The target was cytochrome c oxidase assembly factor 6, a small mitochondrial protein that helps assemble the respiratory enzyme for which it is named. Its binding site was a helical surface where aromatic side chains lay among arginines and lysines.

Target sequence: MTDKPSFPNAESRKLCWAARDDYFKCLNNNSGDETKCAQKRQGFDEHCSKTWVKYFIRRRDFLKYKDEVQEKGFIPTEDEEKT

The binder was a 126-residue nanobody with this starting sequence: EVQLVESGGGLVQPGGSLRLSCAASGRTSSIYVMAWFRQAPGQEREFVAGIDLNVGFTLYADSVRGRFTNSRDNSKNTLYLQMNSLRAEDTAVYYCAALVDPRKYLSDDSSQYDYWGQGTLVTVSS

In silico complex, binder last:
């Protein structure tokens, strides 16, 4: 029997989620350029476990792809507007 | 209009095993996350395990890693929790939860979940 229950701290969750959102906002503002968001990524890695970091990134990539498909349908060939 | 029904709870000795089931019905095609939470008397609901069906990710609370296994039926309508090496601290009502909102993440925060079962009691007696 362990001496302590293994509960996530609500404060730790807030820090992790804030760091996640801050990193993702940086990526959104910089067209996904991870090199411009290295400091934010360090905060994300520091406040969240490695497994949760992996999951959040994979889920964000999935949602971003899904949004692009929904807005555009297919990946368009180059469209020309008539003049 | 998703319904979740848990089963498989009961009384078990320390070191024993149980397998919980969560059967989903209704608009099950909208479910993209299924998770297990548990609640002991006087405590908040605690995340146990979850799976994101869109990206194939299974996550566990540290307290159960290596002892509990989350898995799915081939039908995709039933989530299982295999619980091994049970301890007195695992005594709780176990709840199944689901996410249908595609903008949310699998999460250890119970407030994020859209649908809940009624729970199944697991008692590990010393």
């Amino acid at each position: 029997m362990t001496d302590k229950p293994s509960f996530p701290n609500a404060e730790s969750r807030k820090l992790c989620w804030a760091a996640r959102d801050d990193y993702f906002k940086c990526l959104n503002n910089n067209s996904g350029d991870e090199t411009k968001c290295a400091q934010k990524r360090q905060g994300f890695d520091e406040h969240c476990s490695k497994t949760w970091v992996k999951y959040f990134i994979r889920r964000r990539d999935f949602l971003k792809y899904k949004d692009e498909v929904q807005e555009k349908g297919f990946i368009p060939t180059e469209d020309e507007e008539k003049t | 209009e998703v319904q979740l029904v848990e089963s498989g709870g009961g009384l078990v000795q320390p070191g024993g095993s149980l397998r919980l089931s969560c059967a989903a019905s209704g608009r099950t095609s909208s479910i993209y996350v299924m998770a297990w939470f548990r609640q002991a008397p006087g405590q908040e609901r605690e995340f146990v395990a979850g799976i994101d069906l869109n990206v194939g990710f299974t996550l566990y609370a540290d307290s159960v890693r290596g002892r509990f296994t989350n898995s799915r039926d081939n039908s995709k309508n039933t989530l299982y929790l295999q619980m091994n090496s049970l301890r007195a601290e695992d005594t709780a009502v176990y709840y199944c939860a689901a996410l249908v909102d595609p903008r949310k993440y699998l999460s250890d925060d119970s407030s994020q979940y859209d649908y809940w079962g009624q729970g199944t009691l697991v008692t590990v007696s010393s």

Residues were numbered sequentially along each chain, without an antibody numbering scheme. Nothing was measured experimentally; all structures and binding effects were computational predictions.

In the starting model, the binder's CDR2 loop lay along a target stretch that included Tyr55, Arg58, Arg59 and Phe62. CDR3 shared target Tyr55 and Arg59 and also reached Arg13, Trp17 and Asp67, while CDR1 contributed Tyr32. Every replacement was made in the binder, and each mutant was built from and compared with the best design so far, called the baseline.

## Mutant 1: S107V and D108E

The predicted affinity of the S107V, D108E mutant came out far behind the baseline. In CDR3, Ser107 had rested against target Trp17, and Asp108 had formed a salt bridge and a backbone hydrogen bond with target Arg13. The mutant could not be placed reliably, so its contacts offered no explanation, and neither replacement could be blamed alone.

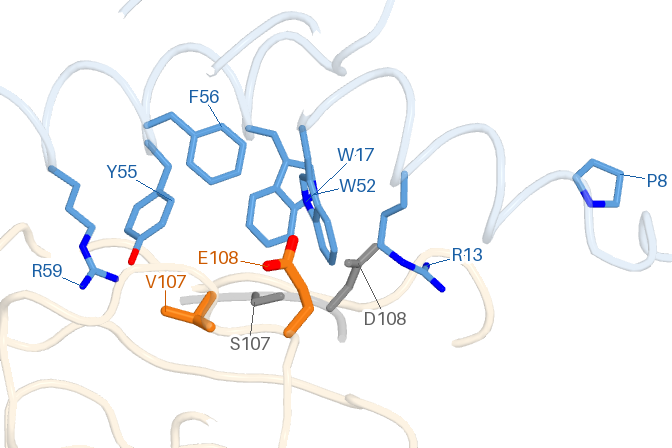
S107V and D108E near target Arg13 and Trp17, with old side chains in gray, new ones in orange and target residues in blue. These views use one predicted model apiece and draw its polar contacts as dashes; only those that persist from model to model count as bonds in the text.

## Mutant 2: D52N and N54R

Once D52N and N54R were made, the modelled interaction was severely undermined. Both original CDR2 residues had engaged target Arg59, Asp52 through a salt bridge and Asn54 through a hydrogen bond. No dependable binding geometry emerged. Removing a negative charge and adding a positive one beside an arginine was plausibly unfavorable, although the two effects were not separated.

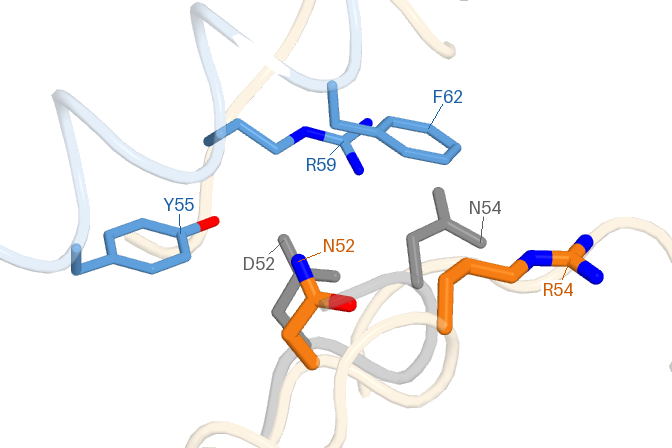
D52N and N54R laid onto the earlier design's pose, beside target Tyr55, Arg59 and Phe62.

## Mutant 3: V55L

Introduced into the baseline, V55L produced essentially no net change in predicted binding. Binder Val55 had nestled against target Tyr55, Arg58 and Phe62. Leucine kept these contacts and reached target Arg59, but lost a backbone hydrogen bond to Arg58. Gain and loss may have cancelled, and valine stayed.

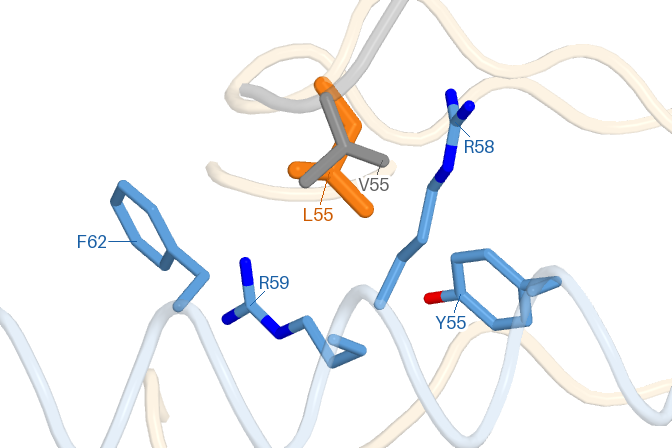
V55L among target Tyr55, Arg58, Arg59 and Phe62.

## Mutant 4: V55A and L59F

In the computational screen, V55A with L59F was predicted to weaken binding. Alanine shortened the side chain facing target Tyr55 and Phe62, while phenylalanine enlarged the CDR2 residue that had met target Thr51, Trp52 and Tyr55. Lost packing or crowding could have been responsible, but the mutant's placement was too uncertain to tell.

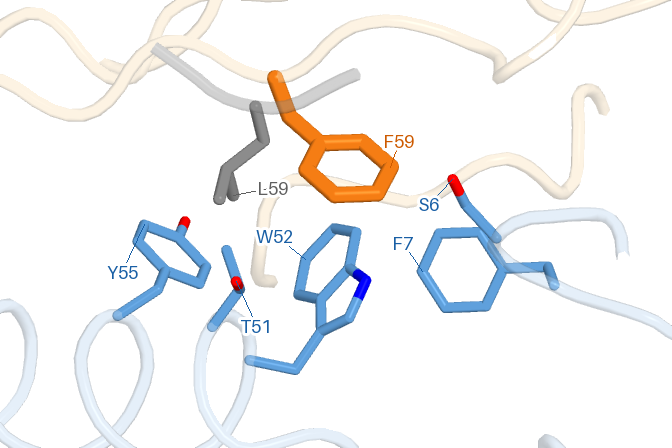
L59F near target Thr51, Trp52 and Tyr55.

## Mutant 5: S107E

The computed effect of S107E on binding was neutral. Where serine had simply leaned on target Trp17, glutamate hydrogen-bonded to it and formed a salt bridge with target Arg13. However, the binder shifted, and its Asn54 and Phe57 lost contacts along the target helix. The new salt bridge brought no overall advantage, and serine was retained.

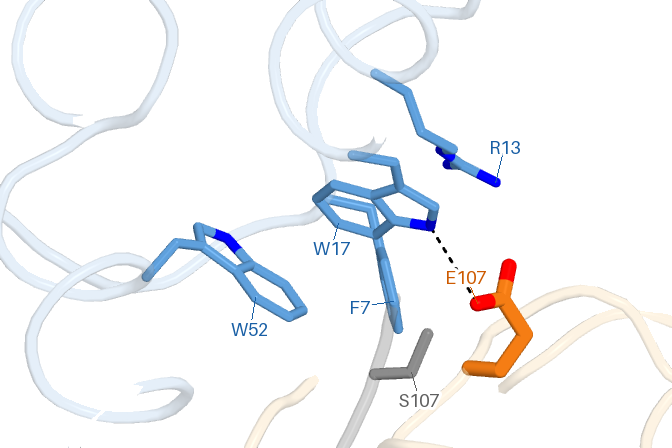
S107E near target Arg13 and Trp17.

## Mutant 6: D108Q

Set against the baseline, the D108Q mutant came out about even in predicted affinity. Neutral glutamine gave up the aspartate's interactions with target Arg13 and touched target Ser6 instead. The binder repositioned, with its Leu59 reaching target Pro5, which may have compensated. The baseline kept Asp108.

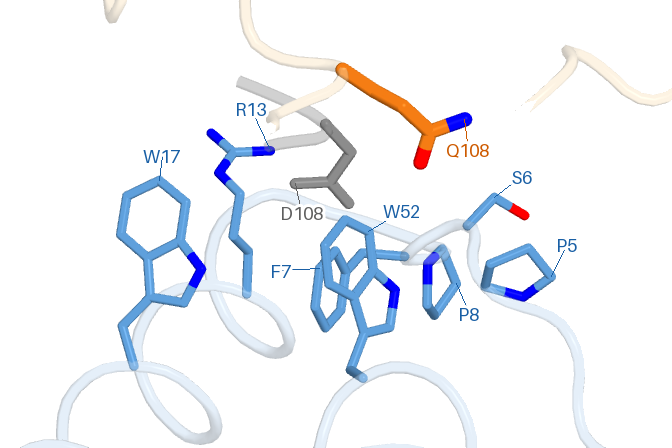
D108Q with target Pro5, Ser6 and Arg13.

## Mutant 7: Y32W and Y105F

With Y32W and Y105F in place, the predicted interaction was weakened. Tryptophan in CDR1 still lay against target Arg59. Phenylalanine in CDR3 kept the tyrosine's contacts with target Tyr55, Phe56 and Arg59 and added Phe24. Elsewhere, binder Asn54 lost its hydrogen bond to target Arg59. The contacts did not clearly explain the decline or assign it to either replacement.

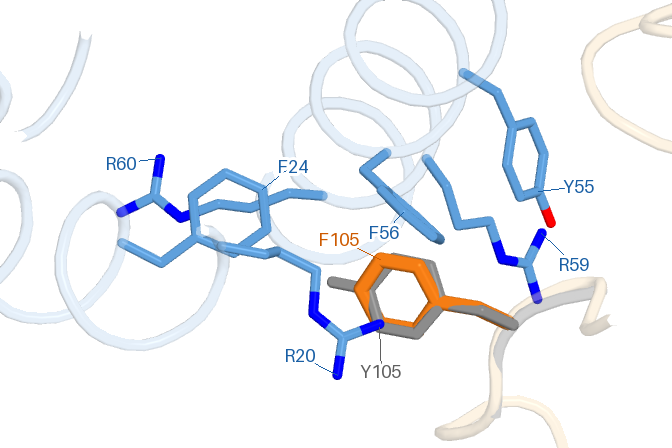
Y105F among target Phe24, Tyr55, Phe56 and Arg59.

## Mutant 8: F57E

F57E produced no appreciable change in modelled binding. The CDR2 phenylalanine had covered target Lys54, Tyr55 and Arg58. Glutamate lost the lysine contact but formed a salt bridge with Arg58, while binder Val55 slipped away from that arginine. Charge pairing apparently substituted for some packing without improving on it, and Phe57 remained.

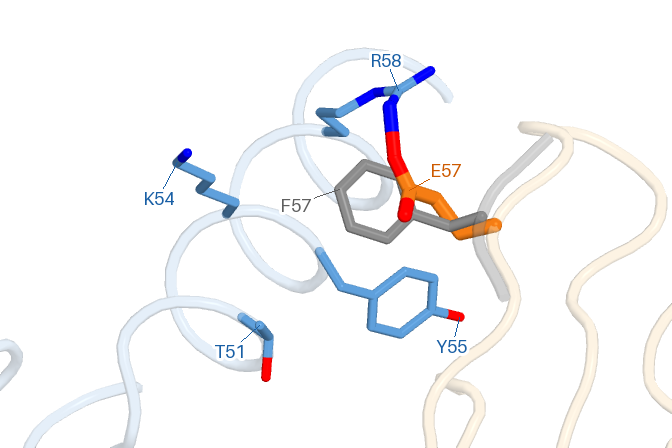
F57E beside target Lys54, Tyr55 and Arg58.

## Mutant 9: N54E

N54E was predicted to strengthen binding. Asparagine had offered a hydrogen bond to target Arg59. Glutamate formed salt bridges with both target Arg59 and Lys66 and preserved the contact with Phe62. Its length and negative charge seemed well matched to these two basic residues, outweighing some packing lost by binder Leu59 and Leu106. This mutant became the baseline.

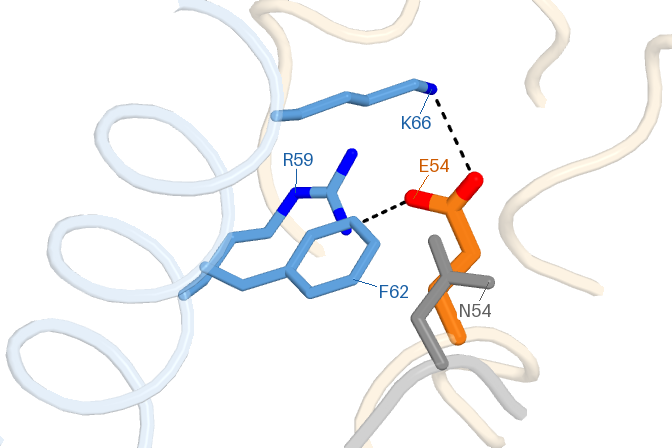
N54E with target Arg59, Phe62 and Lys66.

## Mutant 10: D108S

The predicted effect of D108S was negative. In the new baseline, Asp108 had paired with target Arg13 and hydrogen-bonded to the backbone of target Phe7. Serine still touched Arg13 and made a backbone hydrogen bond there, but lost the salt bridge and the Phe7 contacts. Since neutral glutamine had been tolerated in the earlier baseline, charge alone was an incomplete explanation; side-chain reach or the changed background may also have mattered.

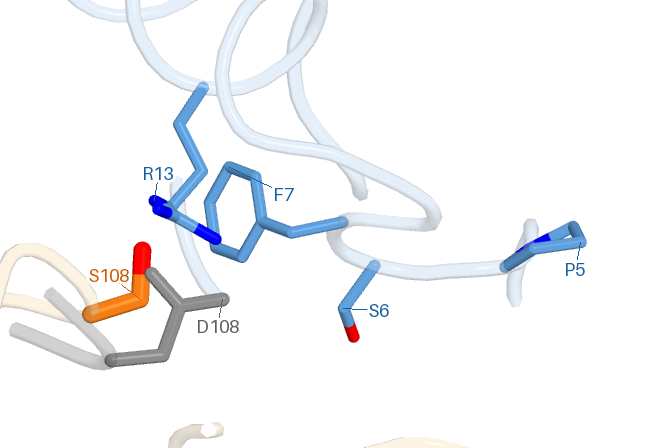
D108S near target Phe7 and Arg13.

## Mutant 11: P102G

In predicted affinity, the P102G mutant came out ahead of the baseline. Proline and glycine made the same backbone hydrogen bond to target Arg59, so the contacts did not explain the gain. Glycine, having no side chain and more backbone freedom, may have let CDR3 settle more comfortably. P102G was carried forward with N54E.

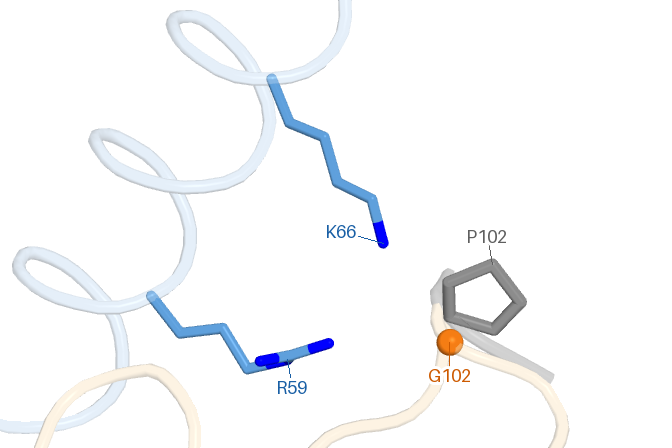
P102G near target Arg59 and Lys66.

## Mutant 12: D52S

Once D52S was made, the computed interaction was greatly weakened. Serine still touched target Tyr55, but the aspartate's hydrogen bond to that tyrosine and its salt bridge with target Arg59 both disappeared. This single replacement suggested that the carboxylate was a central anchor, consistent with the earlier double mutant that also lacked it.

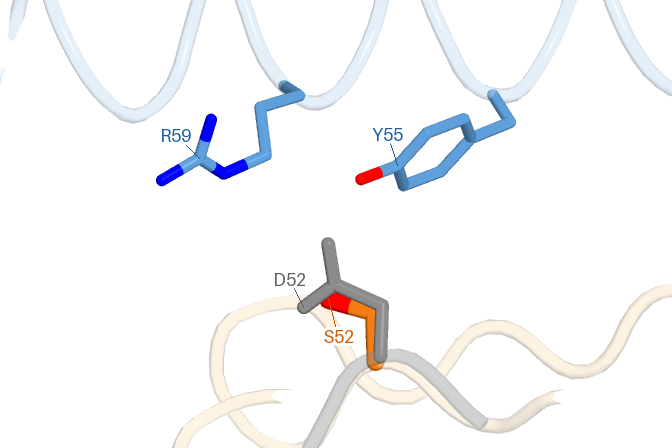
D52S beside target Tyr55 and Arg59.

## Mutant 13: Y105I

Introduced into the baseline, Y105I produced a large loss in predicted binding. Tyrosine had spanned target Arg20, Tyr55, Phe56 and Arg59. Isoleucine kept the two aromatic neighbors and met target Trp17, but reached neither arginine. The binder shifted, and its Gly102 and Lys104 lost their backbone hydrogen bonds to target Arg59. A shorter, branched side chain apparently could not hold the loop as the ring had.

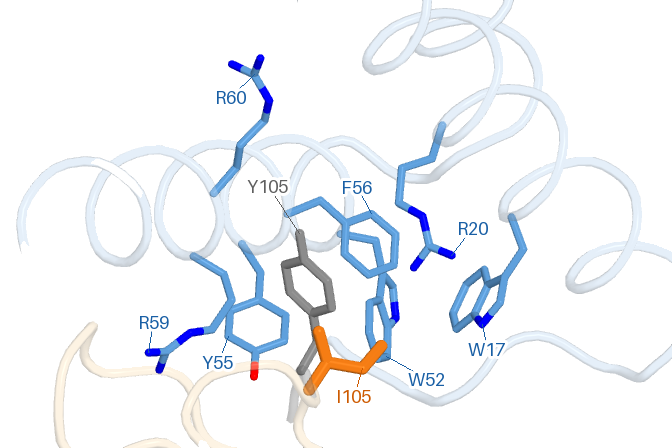
Y105I among target Trp17, Arg20, Tyr55, Phe56 and Arg59.

## Mutant 14: Y105R

In the screen, Y105R was predicted to weaken binding. Arginine preserved the contacts with target Tyr55 and Phe56, but lost the one with Arg59 and brought its positive charge close to target Arg20. Repulsion probably added to the cost of removing the ring, though the decline was smaller than with isoleucine.

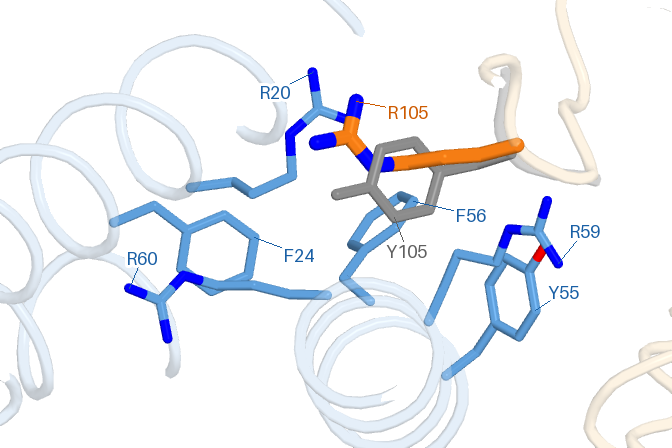
Y105R near target Arg20, Tyr55, Phe56 and Arg59.

## Mutant 15: S107P

The modelled effect of S107P was strongly negative. Serine had sat against target Trp17, whereas the proline mutant yielded no trustworthy arrangement from which to read contacts. Proline restricts the backbone and removes an amide hydrogen, so it may have distorted a part of CDR3 that had accommodated glutamate.

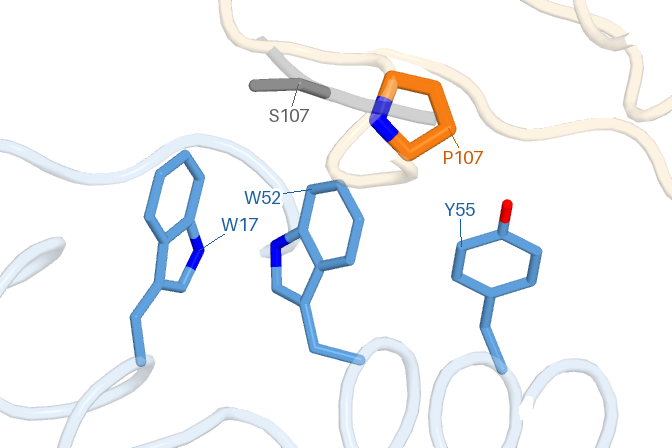
S107P laid onto the earlier design's pose, near target Trp17, Trp52 and Tyr55.

## Mutant 16: R103S and S107E

The R103S, S107E mutant fell far behind the baseline in predicted affinity. Binder Arg103 had formed a salt bridge with target Asp67, whereas serine only grazed target Arg59 and Leu63. Glu107 stayed against target Trp17 and paired with Arg20, but binder Asp109 and Gln112 lost contacts nearby. Because S107E alone had been neutral, the missing Asp67 bridge was the likelier cause, though that comparison came from an earlier baseline and R103S was never tested alone.

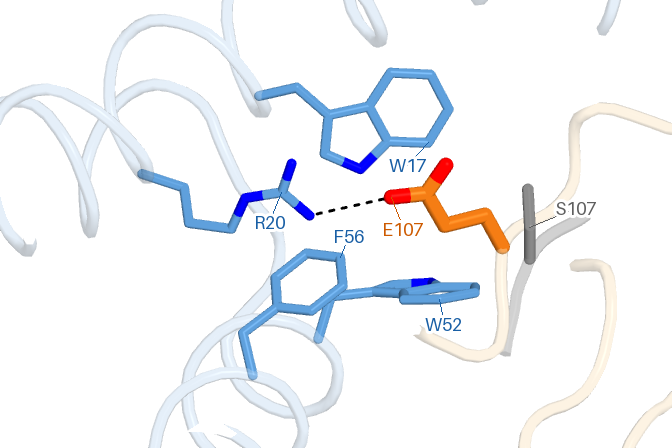
S107E with target Trp17 and Arg20.

## Mutant 17: V55I and G56D

Once V55I and G56D were made, the predicted interaction was strengthened. Isoleucine added a contact with target Arg59, as leucine had, but also preserved valine's packing and its backbone hydrogen bond to target Arg58. Binder Gly56 had only brushed that arginine, and aspartate found no stable partner. Better filling by isoleucine was a reasonable inference, but Asp56 could have helped through loop shape or overall charge. Both replacements entered the baseline.

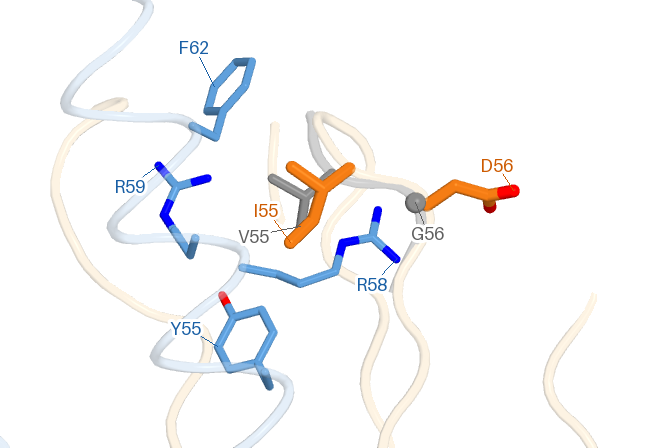
V55I and G56D near target Tyr55, Arg58, Arg59 and Phe62.

## Mutant 18: I55N

I55N produced a loss in computed binding. Asparagine kept the packing and backbone hydrogen bond with target Arg58, but lost target Tyr55, Arg59 and Phe62, and nearby binder Phe57 also gave up contacts. A polar amide seemed poorly suited to a patch formed by aromatic rings and the hydrocarbon portions of arginines.

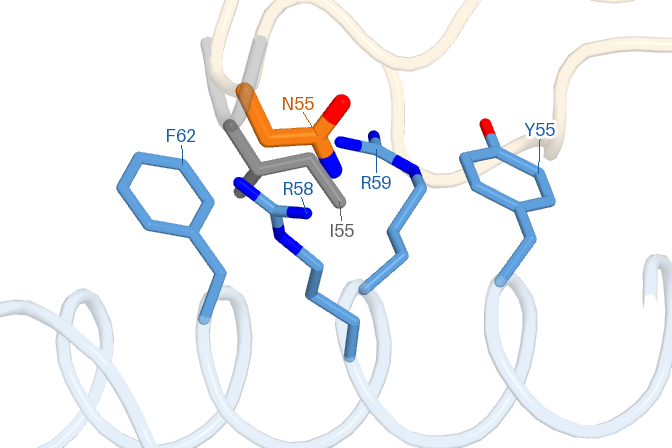
I55N among target Tyr55, Arg58, Arg59 and Phe62.

## Mutant 19: G102Q

G102Q was predicted to weaken binding. Glutamine retained glycine's backbone hydrogen bond to target Arg59 and added a hydrogen bond to target Lys66, but binder Lys104 lost its own backbone bond to Arg59. Since glycine had also outperformed proline, the loop's fit probably mattered more here than an extra side-chain contact.

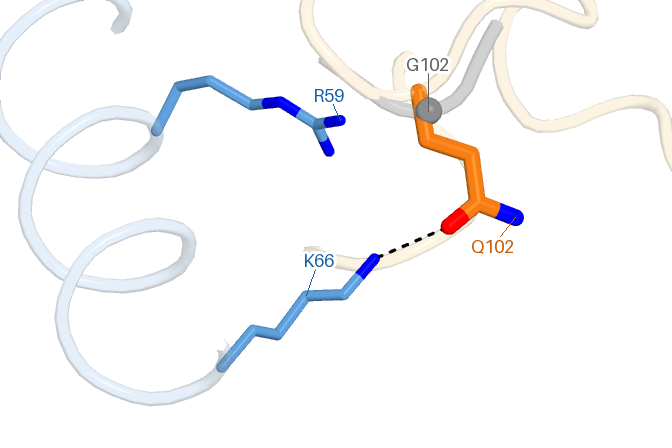
G102Q near target Arg59 and Lys66.

## The resulting design

The best design overall was mutant 17, carrying N54E, V55I, G56D and P102G. It was predicted to bind far better than the starting nanobody, and its interface was modelled with confidence.

Final sequence: EVQLVESGGGLVQPGGSLRLSCAASGRTSSIYVMAWFRQAPGQEREFVAGIDLEIDFTLYADSVRGRFTNSRDNSKNTLYLQMNSLRAEDTAVYYCAALVDGRKYLSDDSSQYDYWGQGTLVTVSS

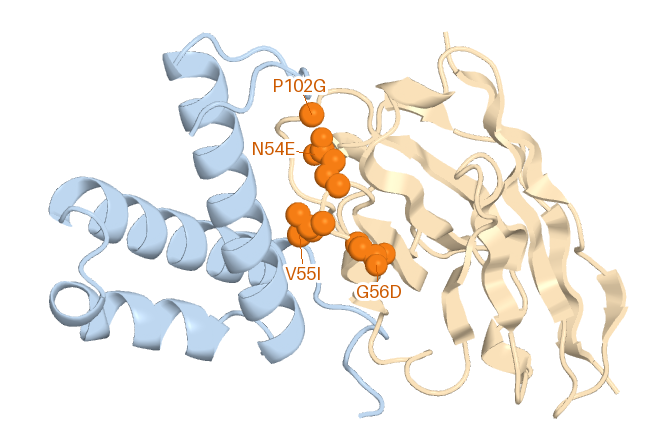
The whole final complex, with the target in pale blue, the binder in pale orange and side chains that differ from the start as orange spheres.

## What the target asked of a binder

The predictions favored an interface organized around target Tyr55 and Arg59. In the binder's CDR2, this meant aspartate at 52 to engage both, glutamate at 54 to bridge target Arg59 and Lys66, and a hydrophobic side chain at 55 against target Tyr55 and Phe62. Isoleucine served there in the best design, alongside Asp56, whose separate contribution remained unknown.

In CDR3, the models favored glycine at 102 and tyrosine at 105, with the loop backbone hydrogen-bonded to target Arg59. Arg103, paired with target Asp67, appeared worth preserving on less direct evidence. Ser107 and Asp108 covered target Trp17 and Arg13, although glutamate at 107 and glutamine at 108 were each tolerated in the starting design, as was glutamate at 57.

The predictions argued against removing the binder's carboxylate at 52, putting asparagine at 55, exchanging the ring at 105 for a branched or positive side chain, placing proline at 107 or shortening 108 to serine. Acidic replacements did not automatically help on this basic surface: new salt bridges at 57 and 107 came with losses nearby and no predicted gain, whereas the glutamate favored at 54 reached two basic partners and kept its packing against target Phe62.